The target is thioredoxin: MPSPIQVTDFSFEKEVVNSEKLVLVDFWAPWCGPCRMISPVIDELAQEYVEQVKIVKINTDENPSISAEYGIRSIPTLMLFKDGKRVDTVIGAVPKSTLTNALKKYL

The starting binder is a nanobody, numbered sequentially along its chain: QVQLVESGGGLVQPGGRLRLSCAASGFTSPILAAQWYRQSPGTERELVAAINIERGTADYGDSVKGRFTISRDNAKTTVYLEMNSLKPEDTATYYCSAIDWRGKYWGRGTQVTVSS

This is the structural model for those sequences.
Amino acid sequence: MPSPIQVTDFSFEKEVVNSEKLVLVDFWAPWCGPCRMISPVIDELAQEYVEQVKIVKINTDENPSISAEYGIRSIPTLMLFKDGKRVDTVIGAVPKSTLTNALKKYL
Amino acid sequence: QVQLVESGGGLVQPGGRLRLSCAASGFTSPILAAQWYRQSPGTERELVAAINIERGTADYGDSVKGRFTISRDNAKTTVYLEMNSLKPEDTATYYCSAIDWRGKYWGRGTQVTVSS
């Protein structure tokens, strides 16, 4: 089953910036309740969009450089990257339809 | 004016150790994260270690994991890189970087040379 790719400060460039696909980045942490609430939705999207979208997760507690660089002030935060550039940001534990609508804008 | 000043570099034999320091001044907002990068001639600058300044949690490149430790002082104005078991491939100019809400800042670098 396709699942979100775990990325780090050291793999973010390869997996996100250098990706040819639209990338959805889930900024999360283990002790974040709302992050756990959307995790099943992120898993569903990874399966549904496996051919169109690369879905990655980055633990902000263990990866300080990328989260600071992109100004993450709250979690969960979901960012869309296209052609190596941030094109959209969705803050908070939102419904699946909010995420699918966001994805469709850039597909 | 924001300044990052590295010190502690030098010449050391293989297997040796060094401690680099990065003194931060002129920040008007809290430093959120700091990093050590390194660059050898003819190569791209590579991230070596990163630290969350408030929490103290750190991340490391595979080539230095277990040998290098990034930390900061209690005042959160100095960032350190403790380098142990140094190898010739660790020879590089080491740069300190720090991030606040306004942007990312760089020091001028300090040379580390590991040679017998």

All structures and binding changes described here are computational predictions, and none has been measured.

The first variant carries A33S and Q35S in the binder's CDR1 and I51V in its CDR2. It ranks about the same as the starting design. Neither can be placed on thioredoxin with confidence, so there are no contacts to compare. The starting design remains the reference, the best design so far, on which each new variant is built.

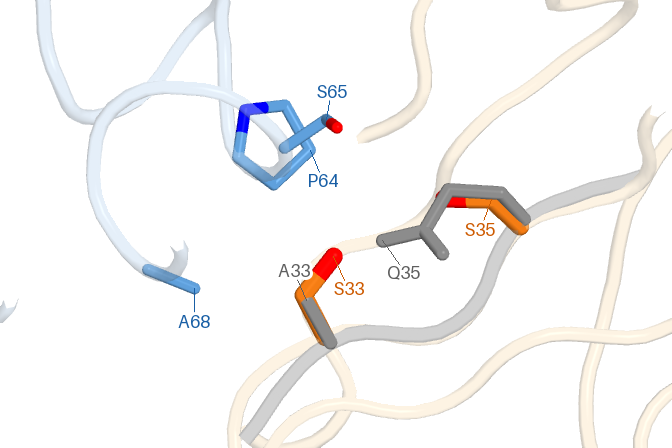
Binder mutations A33S and Q35S are shown near target P64, S65 and A68, with old side chains in gray, new ones in orange and target residues in blue. Throughout, dashed lines are the polar contacts of just the one model drawn; the discussion ignores those that don't recur across predictions.

L32Y, R55K and D59L together leave predicted binding essentially unchanged. This variant does settle into a defined position. Binder L59 lies against target D9, F10 and N63, binder K55 forms a salt bridge with target D61, and binder Y32 grazes target A68 and R73. These plausible contacts bring no better ranking, and the mutations are not kept.

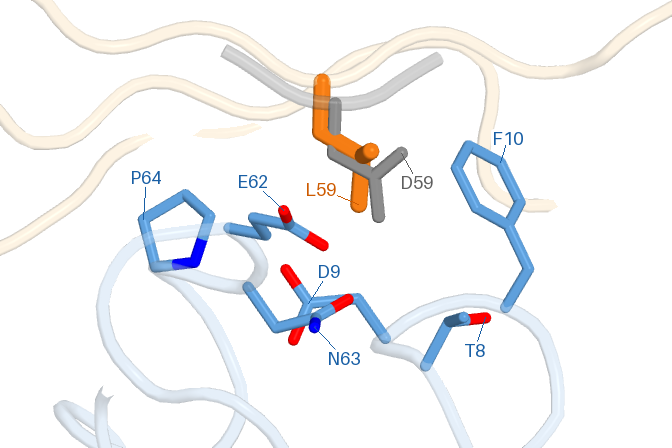
Binder mutation D59L is shown with target T8, D9, F10, E62, N63 and P64.

With A33V, N52V and W101E, predicted binding is far stronger. Where the reference had no reliable placement, binder V33 now rests on target S65 and binder V52 on target P64. Valine is compact and nonpolar, which plausibly suits the proline ring and the helix surface beside it. Binder E101, in CDR3, makes no lasting contact. Because the mutations arrive together, the gain cannot be assigned to any one of them. All three are carried forward in the new reference.

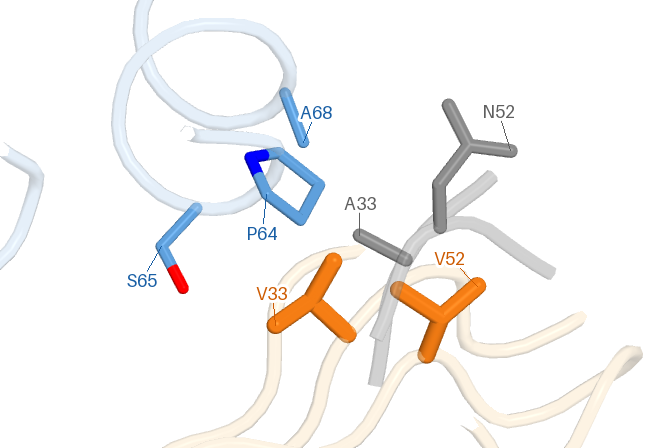
Binder mutations A33V and N52V are shown with target P64, S65 and A68.

The single mutation K104A is predicted to impair binding severely. In the reference, binder K104 lies along target E69 and forms a salt bridge with it. Alanine has neither the reach nor the positive charge to do so, and the variant has no dependable binding position. The lysine's pairing with this glutamate therefore appears to help anchor the whole interface.

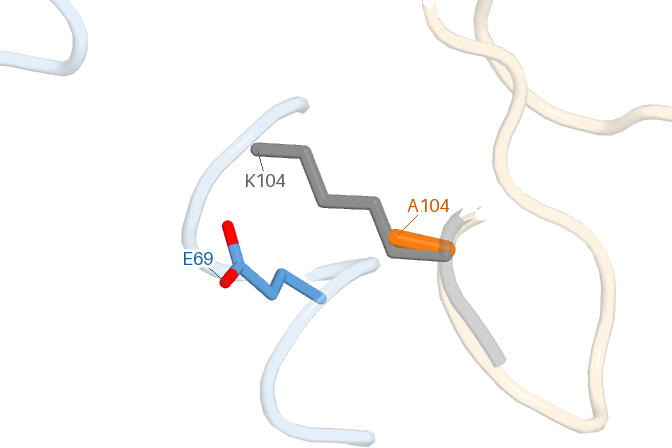
Binder mutation K104A is shown with target E69, with the variant laid onto the reference pose.

A variant combining Q35S, V52E and D59W ranks far worse. In the reference, binder Q35 hydrogen-bonds to target S65, while binder V52 and D59 sit against target P64 and F10, respectively. The variant cannot be placed reliably. Serine may be too short for the hydrogen bond, glutamate would put a charge beside a nonpolar ring, and tryptophan may be too large, but these effects cannot be separated.

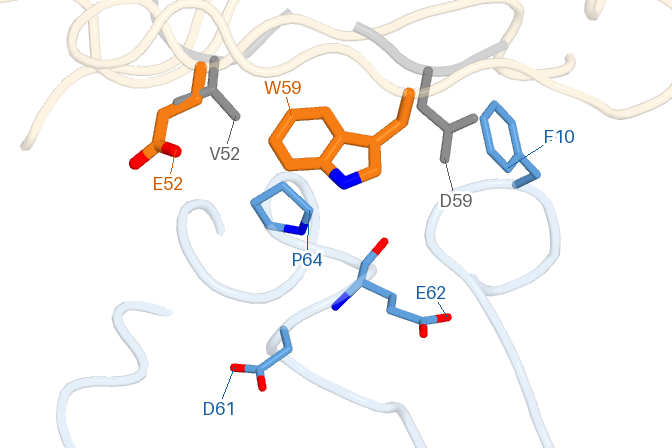
Binder mutations D59W and V52E are shown with target F10, D61, E62 and P64.

Predicted affinity decreases sharply with V52P, I99L and K104G. Binder I99 in the reference contacts target A68 and E69, so this variant alters two neighbors of that glutamate as well as the contact with target P64. No clear binding mode remains. Given the result for K104A, losing the lysine could be enough, which leaves the effects of the proline and leucine unknown.

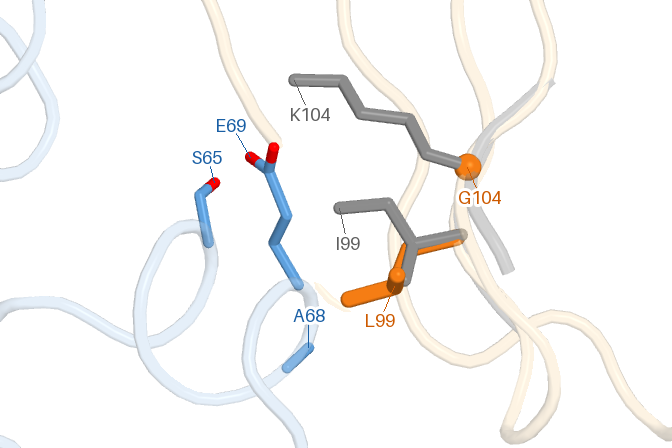
Binder mutations I99L and K104G are shown with target S65, A68 and E69, with the variant superimposed on the reference pose.

The variant with V33F, V52I and D59L is expected to be a much weaker binder. The original side chains meet target S65, P64 and F10, respectively, whereas the variant finds no convincing position. Both valines are replaced with larger residues, so crowding against the target helix is one possible cause. Adding hydrophobic surface is no guarantee of a better fit.

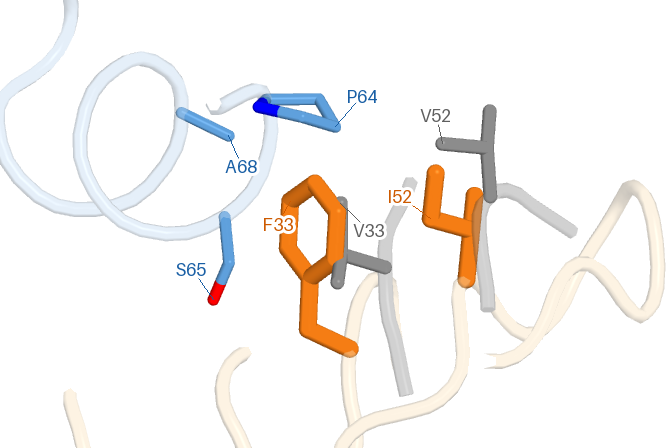
Binder mutations V33F and V52I are shown with target P64, S65 and A68.

V33A, R102G and K104R make predicted binding far weaker. The modelled complex becomes too uncertain to read. In the reference, binder R102 has no persistent partner, while binder V33 touches target S65 and binder K104 pairs with target E69. That makes positions 33 and 104 the likelier causes, although a glycine at 102 could also loosen CDR3.

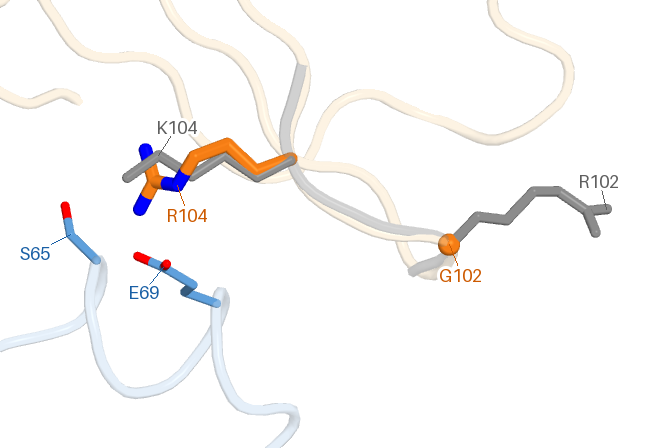
Binder mutations K104R and R102G are shown with target S65 and E69, with the variant laid onto the reference pose.

Combining V52A, D59Q and E101G gives a variant that ranks far worse. Binder A52 only brushes target P64, which the valine had covered, although binder V33 now reaches that proline. Binder Q59 keeps the contact with target F10 and adds a hydrogen bond to the backbone of target E62, and position 101 still has no steady partner. Elsewhere, the salt bridge from binder framework residue R45 to target E13 disappears. The new contacts apparently do not make up for the losses.

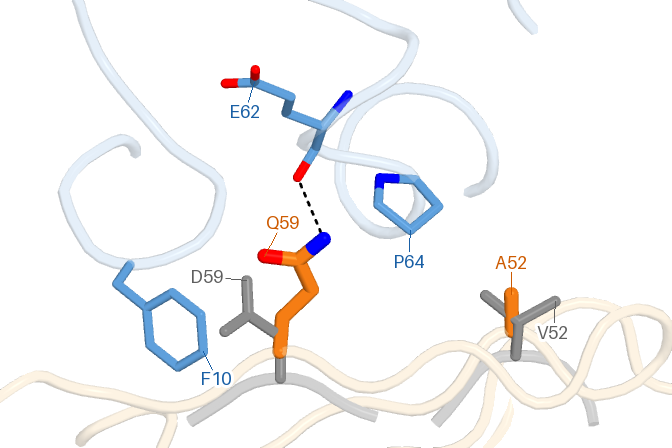
Binder mutations D59Q and V52A are shown with target F10, E62 and P64.

D59P alone greatly decreases predicted affinity. Like the aspartate, the proline lies against target F10, and both it and binder V33 gain contact with target P64. However, binder R45 loses its salt bridge to target E13, and binder K104 no longer lies snugly against target E69. Proline restricts the backbone and may tilt the binder slightly, which would explain how one mutation can add contacts nearby while costing others farther away.

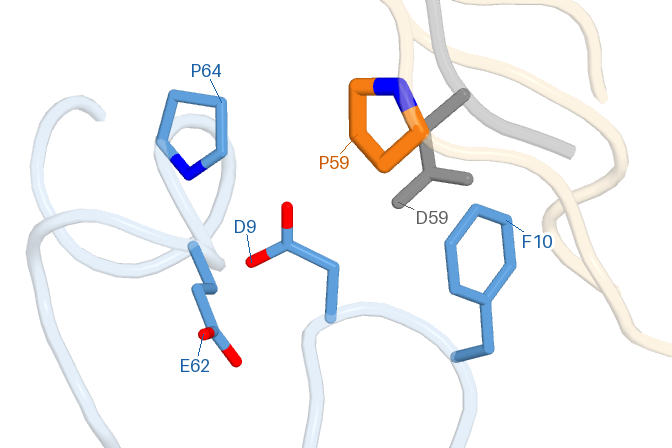
Binder mutation D59P is shown with target D9, F10, E62 and P64.

On its own, K104R is predicted to impair binding heavily. Arginine keeps the positive charge, yet the reference's arrangement, with binder K104 paired to target E69, gives way to an uncertain placement. Charge alone thus seems insufficient, and the broad, flat end of arginine may not fit where lysine's small amino group does. This mutation could also account for the earlier result with V33A and R102G.

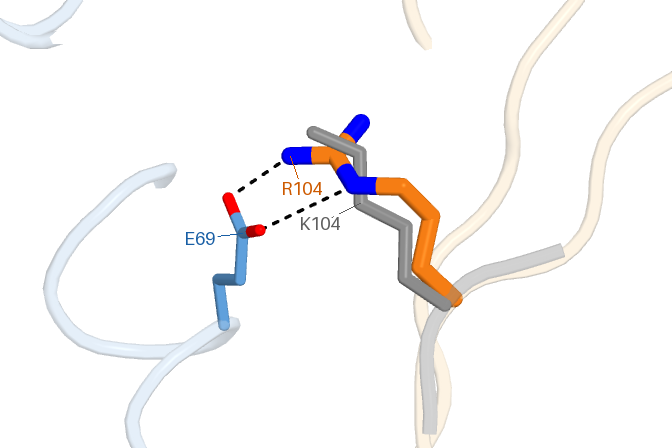
Binder mutation K104R is shown with target E69.

With E101D, predicted binding stays about the same. Neither glutamate nor aspartate at binder position 101 holds a steady contact with the target, so shortening the side chain while keeping its charge probably disturbs little. The reference retains E101.

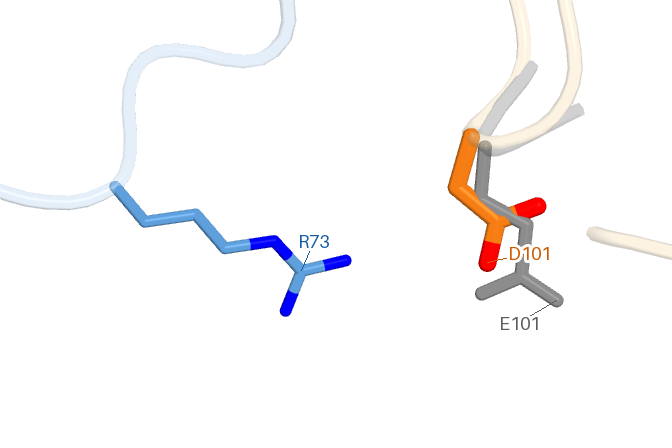
Binder mutation E101D is shown with target R73.

V52I, D59P and I99L yield what is expected to be a far weaker binder. They alter the side chains that meet target P64, F10, A68 and E69, and no trustworthy pose results. D59P was already very costly by itself, so this variant says little about the two conservative substitutions that accompany it.

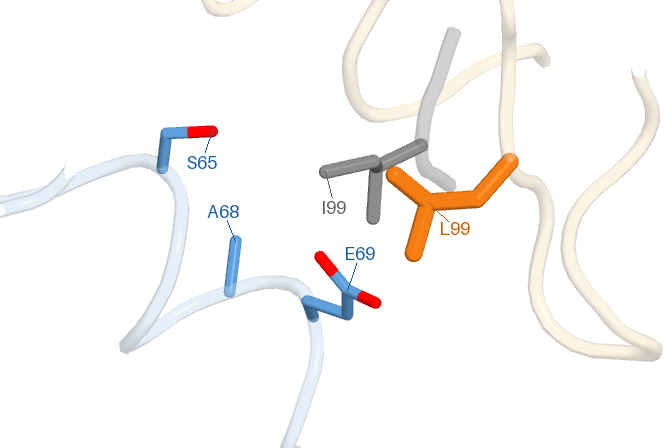
Binder mutation I99L is shown with target S65, A68 and E69.

Predicted binding is much weaker with Q35T, V52M and I99F. The variant has no well-defined position, so only the old contacts offer clues. Threonine may fall short of the hydrogen bond that binder Q35 makes to target S65. Methionine and phenylalanine need more room than the valine on target P64 and the isoleucine on target A68 and E69, and could push the binder away from the helix.

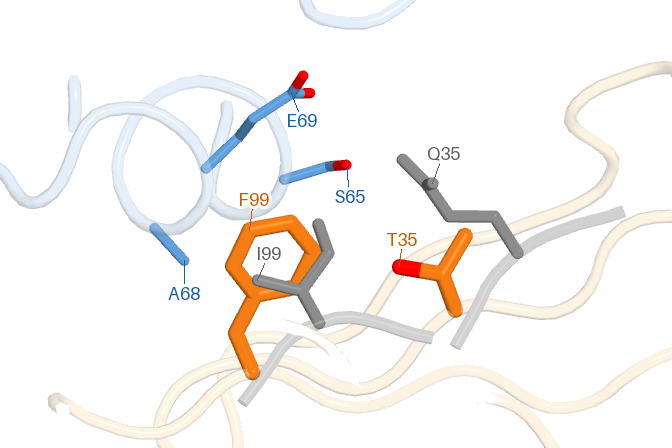
Binder mutations I99F and Q35T are shown with target S65, A68 and E69.

The variant carrying D59L, I99R and E101Q ranks far worse than the reference. An arginine at binder position 99 might seem a natural partner for target E69, which the isoleucine touches, but no reliable complex emerges. It may be too long or too close to the positive charge of binder K104. The variant also removes two negative charges, including that of binder D59 beside target F10, so the cause remains open.

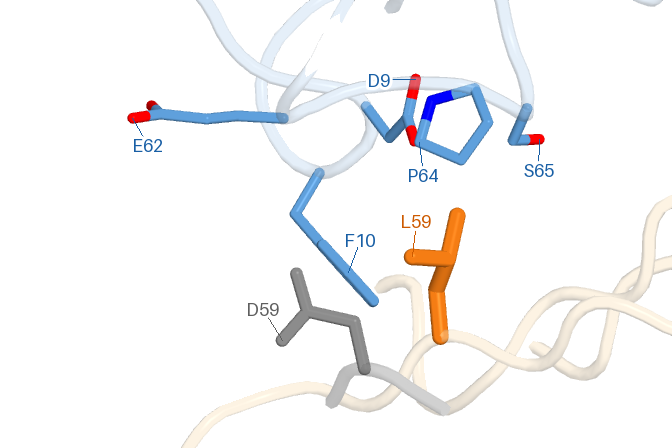
Binder mutation D59L is shown with target D9, F10, E62, P64 and S65.

Q35N, D59N and I99R bring a large decrease in predicted affinity. Again the binder's position is unresolved. Asparagine shortens the amide side chain that reached target S65 from position 35, and it neutralizes the residue facing target F10 at position 59. Both variants containing I99R fare poorly, which casts suspicion on arginine near target A68 and E69 without isolating it.

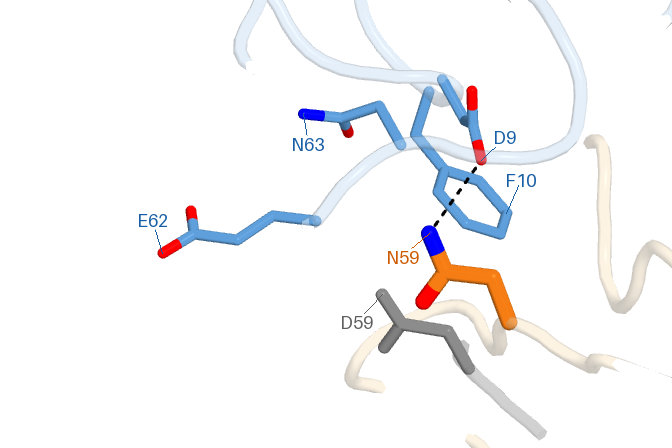
Binder mutation D59N is shown with target D9, F10, E62 and N63.

Together, V52T, I99F and K104Q are predicted to impair binding greatly. The binder shifts on the target: its T52 meets target E62 instead of P64, and its F99 lies on target P64 and A68 instead of A68 and E69. Binder V33 moves from target S65 to P64, binder Y37 gains a hydrogen bond to target S65, and binder A50 reaches target F10. Meanwhile, binder Q104 has no stable partner, and the salt bridges to target E69 and E13 are gone. Their loss probably outweighs what the new position offers.

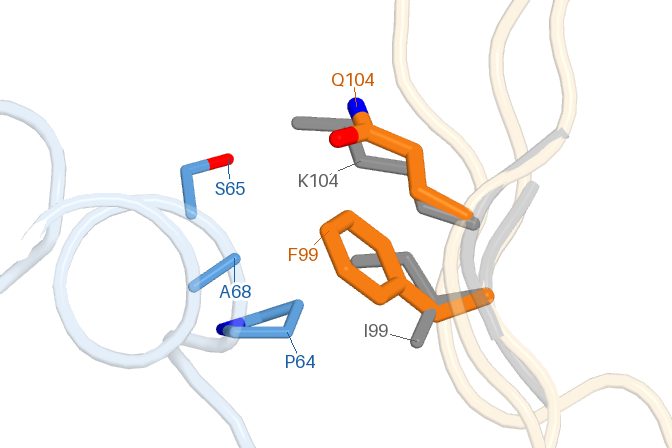
Binder mutations I99F and K104Q are shown with target P64, S65 and A68, with the reference binder laid onto the variant's pose.

The single CDR2 mutation A50Y increases predicted affinity. Binder A50 only skimmed target S65, whereas the tyrosine fits against target D9, F10, P64 and S65 and hydrogen-bonds to D9. It seems to fill an open space between the target's loop and helix, offering an aromatic ring to the phenylalanine and proline and a polar group to the aspartate. Here the gain belongs to one mutation, and this variant becomes the reference.

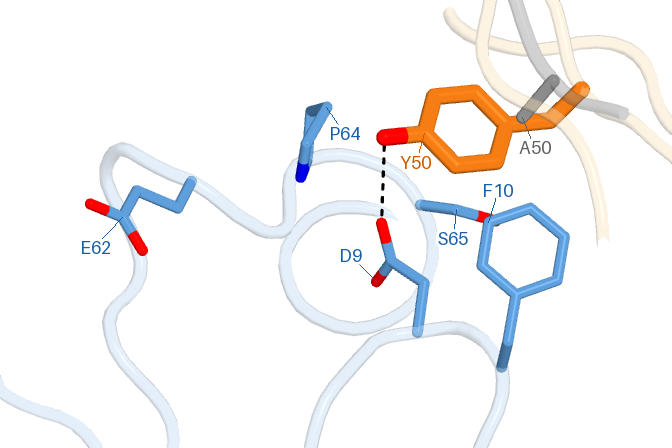
Binder mutation A50Y is shown with target D9, F10, E62, P64 and S65.

With L32V, V52T and I99S, predicted binding is stronger than that of the new reference. Binder V32 touches target A68, where the leucine had no consistent contact. Binder T52, similar in shape to valine, stays on target P64. Binder S99 keeps the contact with target E69 but gives up A68, while binder V33 gains both of those residues and binder Q35 adds a hydrogen bond to target E69. A smaller residue at 99 may let CDR1 approach the helix, though no variant tests this alone. V52T also appeared in the much poorer variant with I99F and K104Q, a reminder not to judge a mutation by one combination. All three mutations are kept.

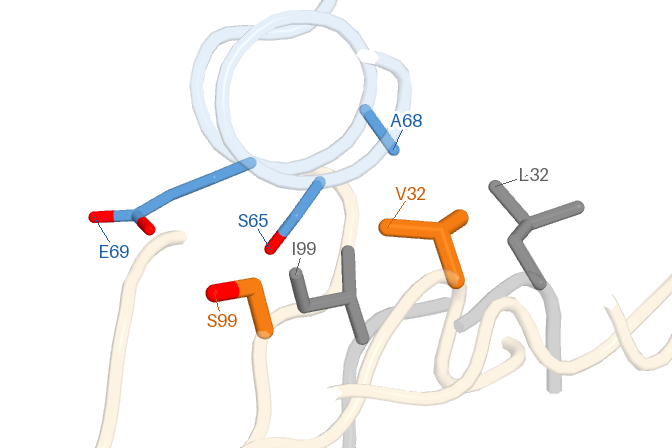
Binder mutations I99S and L32V are shown with target S65, A68 and E69.

This last variant is the best design overall. It differs from the start by L32V, A33V, A50Y, N52T, I99S and W101E, ranks far better than the start, and has a confidently predicted interface.

Its sequence is: QVQLVESGGGLVQPGGRLRLSCAASGFTSPIVVAQWYRQSPGTERELVAYITIERGTADYGDSVKGRFTISRDNAKTTVYLEMNSLKPEDTATYYCSASDERGKYWGRGTQVTVSS

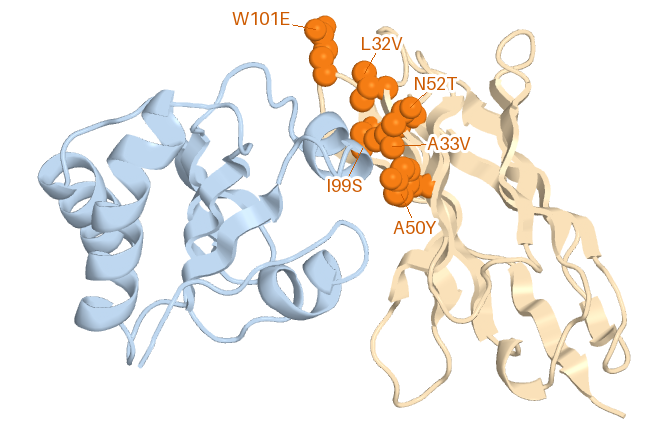
The whole final complex is shown with the target in pale blue, the binder in pale orange and the side chains that differ from the start as orange spheres.

On this thioredoxin, the predictions favor a binder that spans the target's loop at D9 and F10 and its helix at P64, S65, A68 and E69. The clearest preferences, each supported by single mutations, are a tyrosine at binder position 50 to bridge loop and helix and a lysine at 104 to pair with target E69. Along the helix, the favored binder side chains are compact: valine at 32 and 33, threonine or valine at 52, and serine at 99, although their support comes from combinations. Binder Q35 supplies hydrogen bonds to target S65 and E69, and binder D59 rests against target F10. The binder's framework contributes too, with L47 against target D9 and F10 and R45 in a salt bridge with target E13. Binder position 101 makes no steady contact and accepts either acidic residue.

The predictions argue against replacing binder K104, even with arginine, and against proline at 59. Less certainly, they disfavor larger side chains at 33, 52 and 99, shorter ones at 35, and changes that gain local contacts at the expense of the salt bridges to target E13 and E69.